Side-chain changes in a nanobody against a Chloroflexota phosphatase domain protein

The binder covers a largely nonpolar surface formed by one face of a helix and the loops beside it, with acidic side chains at the margins. This surface belongs to a tyrosine specific protein phosphatases domain-containing protein from Chloroflexota, and the binder is a 114-residue nanobody. No design was made or assayed; all structures and binding outcomes are computed.

Target sequence: MEHVYWVWNDLLAGRSGPTRAPWNAQTLYAGGIRAVVSLAQEVNVEDLTAYGILHYRGEFPPLSLFSEGMRKAFIYMALPVWRFIDTQVTAGKPTLVHCFAGQDRTGVILSGYLVTYQGLDPEKAIAQVRAVNPLVMREEGYEATVHLLSPNKLPDPRTLL

Starting nanobody: QVQLVESGGGLVQVGGSLRLSCVVSGSIKRIFAIGWYRQAPGKRREMVADILIKGFIYYAGSVKGRFTISRDNAKKTSYLQMNNVKPEDTGVYYCRLADSRDYWGQGTQVTVSS

Modelled complex:
């Protein structure tokens, strides 16, 4: 499977979106992918359910996160995404996360899952994702967003904003 | 095409008040954030106030309690009410709207005189 980078066992991976690097949905399925998280509202993604792949569609804008309010708003939108990922991963379903480039929005979602559900410190989670894709979270505010998270704890949406 | 036009800037005495307006034109389907940023000479642009998704409002610590952001959806206008202004509030104030991309106004100068 081209452009896929695995960040946690054989169960969680990132990738660039199909507009930037076209994929073949049958090849994703044959390679073991059972769930896809599409983060980028600006990327047209085919309906993957026809190929036996569960498909979560998020609507994360492709923006720098240069204010703390924007970083916290990103986390607010990420809460249901992390729950979806954990549901698939604990059911043994390999899950692929992407945005447009597979770097910033994807990097925070992957790192944040490792922090909130797999108990890594933010620094270790970021390092684990960067070990397989060193380009993740280079845009302003994305790395800092992961540092707002605590191991094994989802932020409370009522106190987050 | 989305355009943002700021108005209401000018000279204001320390401790005084000023109200900035930002008129949004064009088609906007979803707003991730709409707010105000400022830039003092020689410094980088900083957030002053944002209205975020679900209507949450976030202020920079330096302006909290003194400034109030609001919007009027019927007029497609965002407002920044600046009360008890200080010399450090001097700068160019930019309106910002974020949906699938960032949009910025051209800025309006605020100068706080002692």
């Amino acid at each position: 499977m081209e452009h896929v980078y695995w960040v946690w066992n054989d169960l969680l991976a990132g990738r660039s979106g199909p507009t930037r690097a076209p994929w073949n949905a049958q090849t994703l399925y044959a390679g073991g992918i059972r769930a896809v998280v599409s983060l980028a509202q600006e990327v047209n993604v085919e309906d993957l359910t026809a190929y036996g792949i569960l498909h979560y569609r998020g609507e994360f804008p492709p923006l720098s996160l240069f204010s703390e309010g924007m970083r916290k708003a990103f986390i607010y939108m990420a809460l249901p995404v992390w729950r979806f990922i954990d549901t698939q991963v604990t059911a043994g379903k390999p899950t692929l996360v992407h945005c447009f480039a597979g770097q910033d929005r994807t990097g925070v979602i992957l790192s944040g899952y490792l922090v909130t559900y797999q108990g890594l410190d933010p620094e270790k989670a970021i390092a684990q994702v960067r070990a397989v894709n060193p380009l993740v979270m280079r845009e302003e505010g994305y790395e800092a967003t992961v540092h707002l998270l605590s191991p094994n704890k989802l932020p409370d949406p009522r106190t987050l904003l | 095409q989305v355009q943002l036009v700021e108005s209401g800037g000018g000279l204001v005495q320390v401790g005084g008040s000023l109200r900035l307006s930002c008129v949004v034109s064009g088609s906007i389907k979803r707003i991730f954030a709409i707010g105000w940023y400022r830039q003092a000479p020689g410094k980088r642009r900083e957030m002053v106030a944002d209205i975020l998704i679900k209507g949450f409002i976030y202020y920079a610590g330096s302006v909290k309690g003194r400034f109030t952001i609001s919007r009027d959806n019927a007029k497609k206008t965002s407002y920044l009410q600046m009360n008890n202004v200080k010399p450090e509030d001097t700068g160019v104030y930019y309106c910002r709207l974020a949906d699938s991309r960032d949009y910025w106004g051209q800025g309006t100068q605020v100068t706080v005189s002692s």

Residues are numbered sequentially along each chain, not by an antibody scheme. Each step makes one change to the baseline, the best design up to that point. Target residues are marked as such, and all others belong to the binder.

Step 1 makes Leu52Tyr in CDR2, where leucine rests against target Gly69. According to the prediction, the variant binds better than the starting design, and it becomes the baseline. Tyrosine keeps that contact, reaches target Met70 and Ala73, and hydrogen bonds to the methionine's backbone. The small glycine and alanine probably leave room for a ring to lie against the helix.

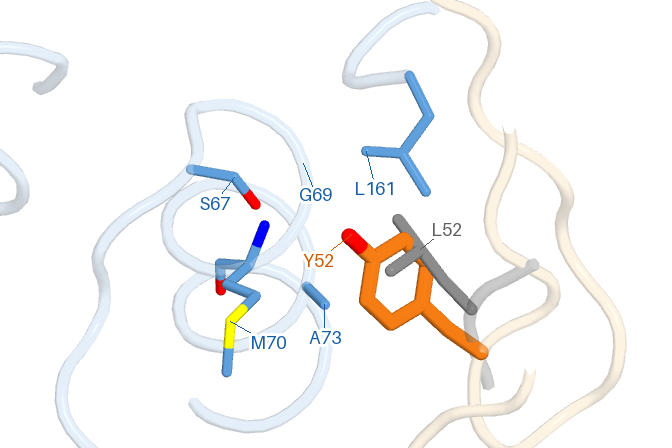
Leu52Tyr with the old side chain in gray, the new one in orange, and target Ser67, Gly69, Met70, Ala73 and Leu161 in blue. Each close-up shows one of several predicted models, with close polar atoms joined by dashes; the discussion ignores those that don't recur across predictions.

Step 2, Arg101Gly, removes a CDR3 side chain that only grazes target Leu63. The variant shows a loss in predicted affinity and is set aside. Glycine is just as peripheral, but neighboring Ser100 loses contact with target Pro62, perhaps because the loop becomes more flexible.

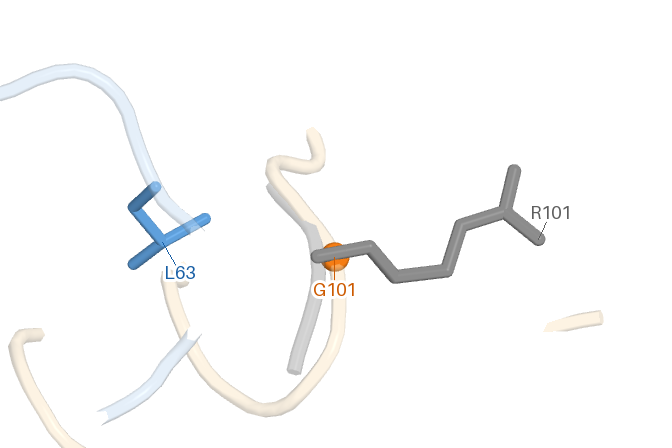
Arg101Gly beside target Leu63.

Step 3 evaluates Arg30Lys in CDR1, where arginine lies against target Glu59 and forms a salt bridge with it. The result is modelled to be about as tight a binder as the baseline, so arginine stays. Lysine makes the same contacts, suggesting that either positive side chain serves.

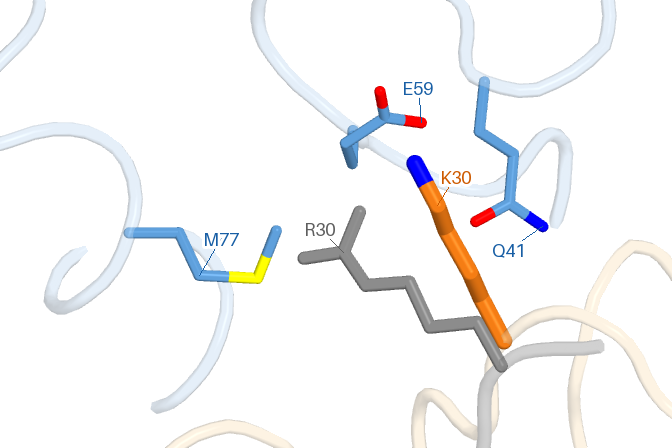
Arg30Lys with target Gln41, Glu59 and Met77.

Step 4, Arg101Asp, reverses the charge of the arginine that skims target Leu63. The computed call is that binding is down, and the change is dropped. Aspartate skims the same leucine and the rest of the interface is unaltered, so the contacts do not explain the loss.

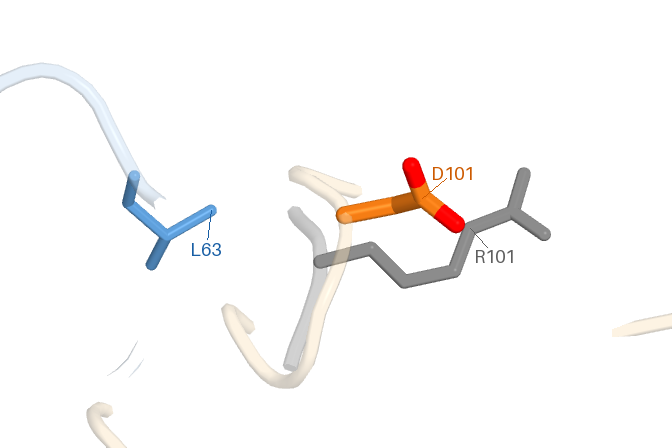
Arg101Asp beside target Leu63.

Step 5, Tyr52Gly, removes the ring covering target Gly69, Met70 and Ala73. Against the baseline, the variant ranks far lower for predicted binding, and tyrosine is kept. The binder can no longer be placed reliably, plausibly because glycine offers neither the ring's surface nor its hydroxyl.

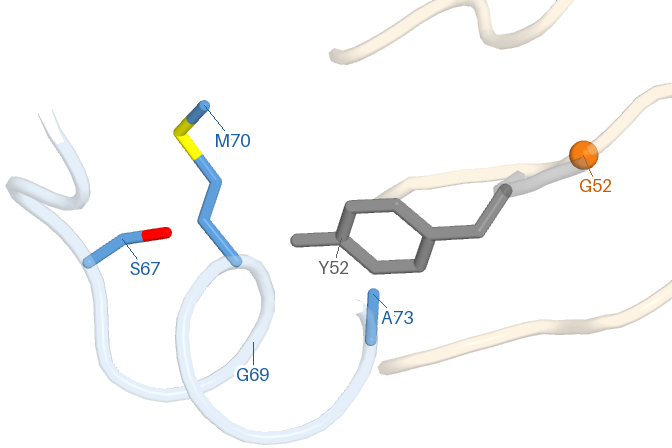
Tyr52Gly laid onto the baseline pose, with target Ser67, Gly69, Met70 and Ala73.

Step 6 makes Arg96Val in CDR3, where arginine leans on target Phe66 and Met70. The variant is predicted to bind worse than the baseline and is not retained. Valine finds no lasting contact and the binder shifts, separating Tyr37 from target Phe66 and Ile53 from target Met77, although Phe56 and Asp99 gain contacts. A short, branched side chain apparently cannot match arginine's reach.

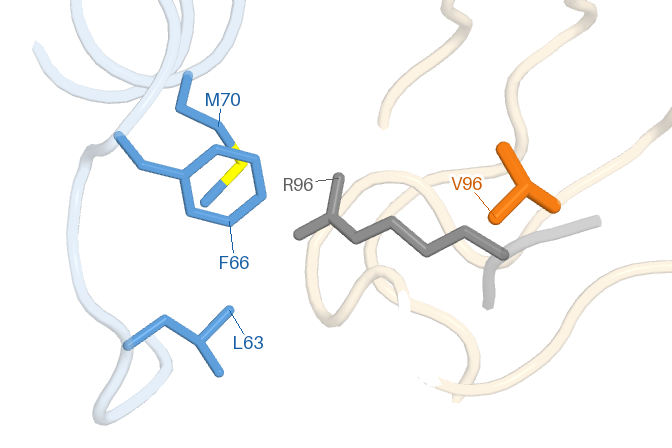
Arg96Val with target Leu63, Phe66 and Met70.

Step 7, Tyr58Arg, replaces a CDR2 ring that lies over target Glu68 and Gly69 and hydrogen bonds to the glutamate. The outcome is a large loss in computed affinity, so tyrosine remains. No dependable binding geometry emerges. Arginine could in principle pair with the glutamate, but the fit of the ring seems to matter more than opposite charge.

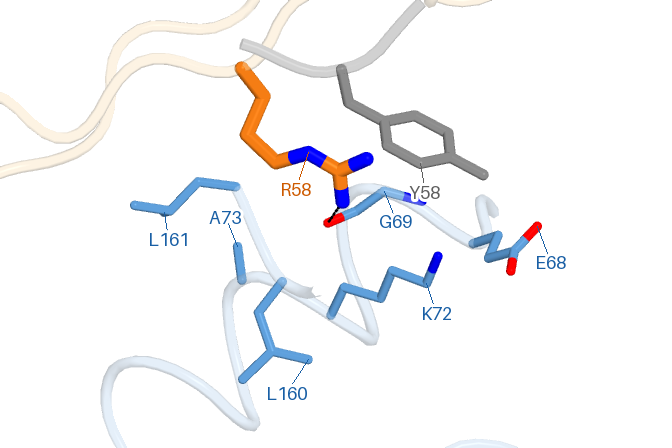
Tyr58Arg with target residues including Glu68, Gly69, Lys72 and Leu161.

Step 8 evaluates Lys54Gly, removing a CDR2 side chain that rests on target Tyr76. The result is predicted to be a tighter binder and becomes the baseline. Glycine hardly meets that tyrosine, but hydrogen bonds appear from Tyr52 to target Ser67 and from Asp99 to target Gln41, and Phe56 reaches target Leu160. Arg30 gives up its salt bridge, and Tyr37 leaves target Phe66. The benefit is probably indirect, with glycine letting CDR2 settle differently against the helix.

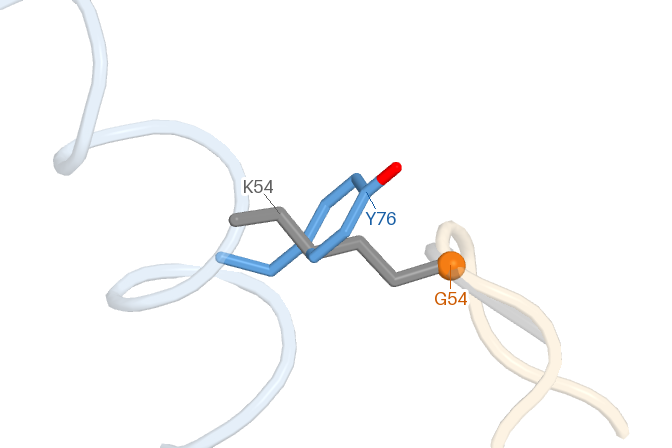
Lys54Gly beside target Tyr76, with the old binder laid onto the new pose.

Step 9 makes Phe32Ser in CDR1, where the ring sits among target Pro61, Met70, Ala73 and Met77. Predicted binding is sharply down, and the baseline stands. The variant has no well-defined position on the target. A small polar side chain is likely a poor match for this hydrophobic patch.

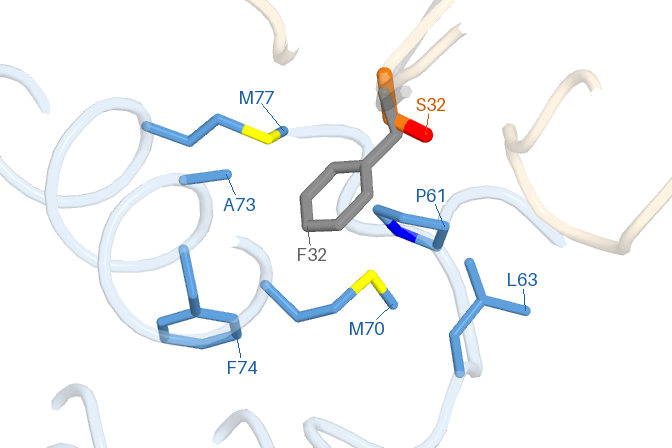
Phe32Ser laid onto the baseline pose, with target residues including Pro61, Met70, Ala73 and Met77.

Step 10, Arg96Ser, shortens an arginine that now only brushes target Phe66 and Met70. Compared with the baseline, the variant ranks far lower for modelled binding and is discarded. Serine makes no stable contact, and Asp99 loses its hydrogen bond to target Gln41, while Phe32 and Phe56 gain contacts. These differences hardly explain so large a loss; arginine may also support the shape of CDR3.

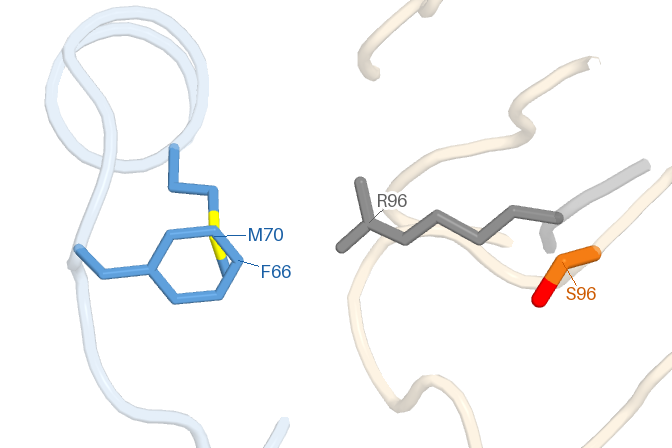
Arg96Ser with target Phe66 and Met70.

Step 11, Asp99Pro, replaces the CDR3 residue that hydrogen bonds to target Gln41. According to the prediction, the variant binds worse, so aspartate stays. Proline trades the hydrogen bond for nonpolar contact with target Leu63 and Met70. Its rigid backbone may cost the loop more than the added packing returns.

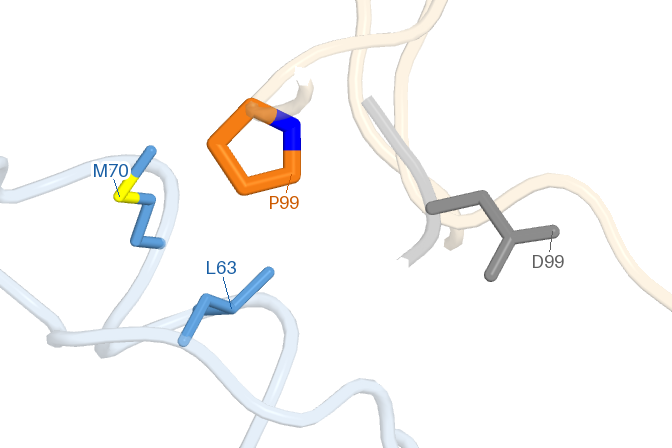
Asp99Pro with target Leu63 and Met70, the old binder laid onto the new pose.

Step 12 makes Tyr52Asn, where tyrosine hydrogen bonds to target Ser67 and covers target Gly69, Met70 and Ala73. The variant shows a large loss in predicted affinity and is rejected. Asparagine bonds to the backbone of target Gly69 and touches target Ala73, and the Arg30 salt bridge returns. These polar contacts seem unable to replace a broad ring on the helix.

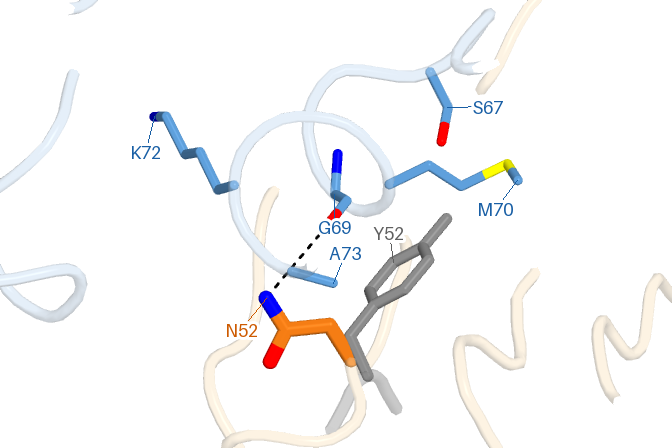
Tyr52Asn with target Ser67, Gly69, Met70, Lys72 and Ala73.

Step 13 evaluates Ile53Pro in CDR2, where isoleucine fits against target Ala73, Tyr76 and Met77. The result is modelled as a much looser binder, and isoleucine is kept. Proline retains only a glancing contact with target Tyr76, and Phe32 parts from target Met70 and Ala73. Proline probably both removes hydrophobic bulk and distorts the loop.

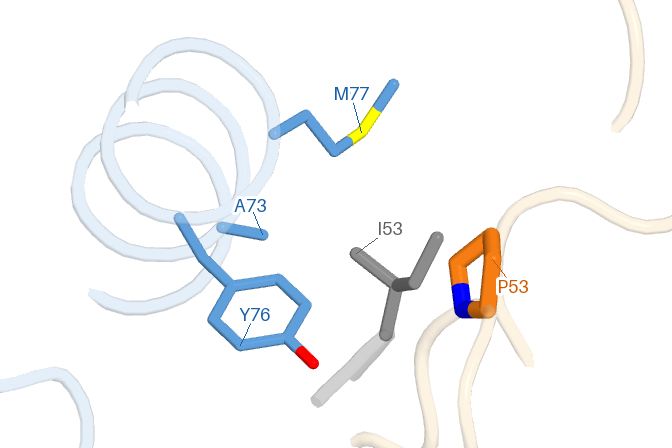
Ile53Pro with target Ala73, Tyr76 and Met77.

Step 14, Phe32Val, puts a smaller hydrophobic group in place of the ring among target Pro61, Met70, Ala73 and Met77. The computed call is that binding is up, and the variant becomes the baseline. Valine exchanges target Ala73 for target Leu63 and keeps the other partners. Elsewhere, Phe56 moves from target Leu160 to target Leu161, and Asp99 loses its hydrogen bond. The patch may accommodate a compact, branched side chain more easily than a ring.

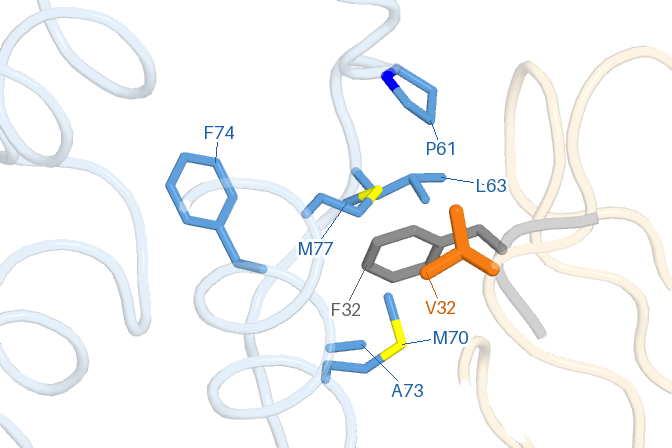
Phe32Val with target Pro61, Leu63, Met70, Ala73, Phe74 and Met77.

Step 15, Val32Ala, trims the side chain touching target Pro61, Leu63, Met70 and Met77. Against the baseline, the variant ranks far lower for predicted binding, and valine stays. Its placement on the target is uncertain. Together with the serine result, this suggests that the patch needs a minimum of nonpolar bulk, which a lone methyl group does not supply.

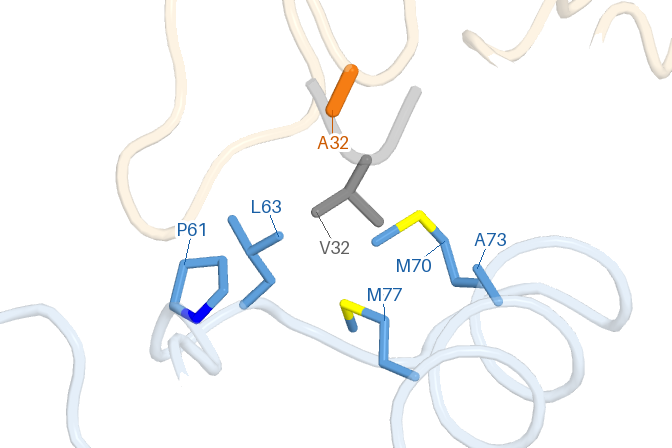
Val32Ala laid onto the baseline pose, with target Pro61, Leu63, Met70, Ala73 and Met77.

Step 16, Asp99Ala, alters a residue now in only marginal contact with target Gln41, Pro61 and Leu63. The variant is predicted to bind about as well as the baseline and is not carried forward. Alanine lightly touches target Pro61 and Leu63. The carboxylate appears dispensable here, which fits a backbone explanation for the earlier loss with proline.

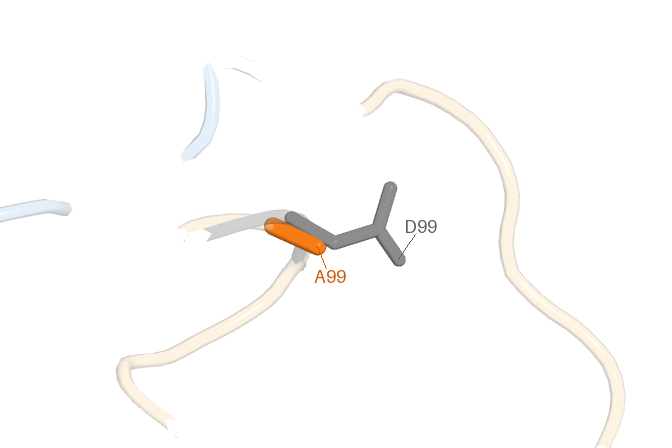
Asp99Ala, with no target residue near enough to be drawn.

Step 17, Tyr58Asn, replaces the ring over target Glu68 and Gly69 with a short amide. The outcome is a loss in computed affinity, and the baseline is unchanged. Asparagine holds no consistent contact, the binder shifts, and Tyr52 loses its hydrogen bond to target Ser67. As with arginine here, the likely cost is the missing ring, which may help orient CDR2.

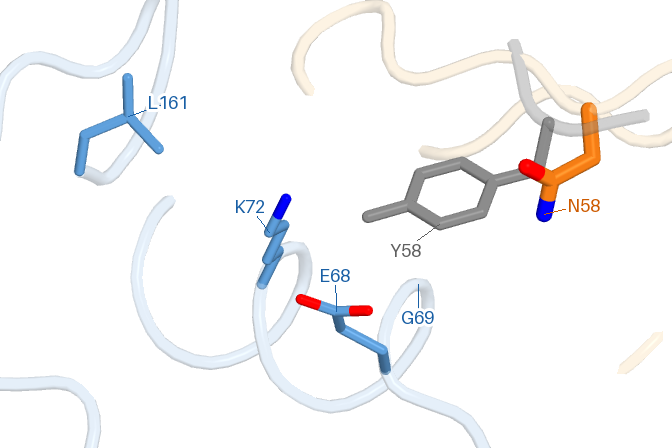
Tyr58Asn with target Glu68, Gly69, Lys72 and Leu161.

Step 18 evaluates Tyr52Leu, restoring the original residue where tyrosine bonds to target Ser67 and lies on target Gly69 and Met70. The result is predicted to be a far looser binder, so tyrosine is retained. The variant cannot be positioned with confidence, although leucine did contact the helix in the starting design. With Gly54 and Val32 present, the interface may depend more heavily on the tyrosine.

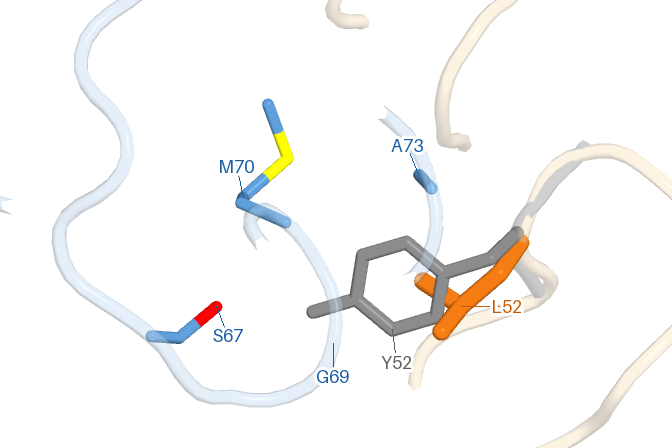
Tyr52Leu laid onto the baseline pose, with target Ser67, Gly69, Met70 and Ala73.

The best design overall combines Leu52Tyr, Lys54Gly and Phe32Val. Its predicted binding is far better than that of the starting nanobody, and its interface is modelled with confidence.

Final nanobody: QVQLVESGGGLVQVGGSLRLSCVVSGSIKRIVAIGWYRQAPGKRREMVADIYIGGFIYYAGSVKGRFTISRDNAKKTSYLQMNNVKPEDTGVYYCRLADSRDYWGQGTQVTVSS

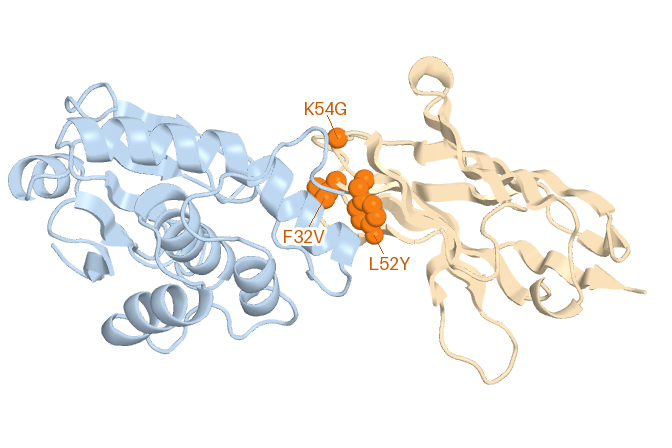
The whole final complex, with the target in pale blue, the binder in pale orange and the side chains that differ from the start as orange spheres.

The predictions favor a binder that covers the target helix with CDR2 and fills the adjacent hydrophobic patch from CDR1. They favor tyrosine at position 52, lying over target Gly69 and Met70 and bonding to target Ser67, and another at position 58, over target Glu68 and Gly69. Position 53 is suited by a hydrophobic side chain such as isoleucine against target Ala73, Tyr76 and Met77, while position 54 does better with glycine than lysine. Phe56 also lies along the helix, although no step varies it. Position 32 calls for moderate nonpolar bulk against target Pro61, Leu63, Met70 and Met77, with valine ahead of phenylalanine.

In CDR3, the predictions favor keeping Arg96 against target Phe66, and Arg101 despite its slight contact. Lysine at position 30 and alanine at position 99 make little difference. The changes to avoid, by these predictions, are removing the ring at position 52 or 58, shrinking position 32 to alanine or serine, shortening either CDR3 arginine, and placing proline at position 53 or 99.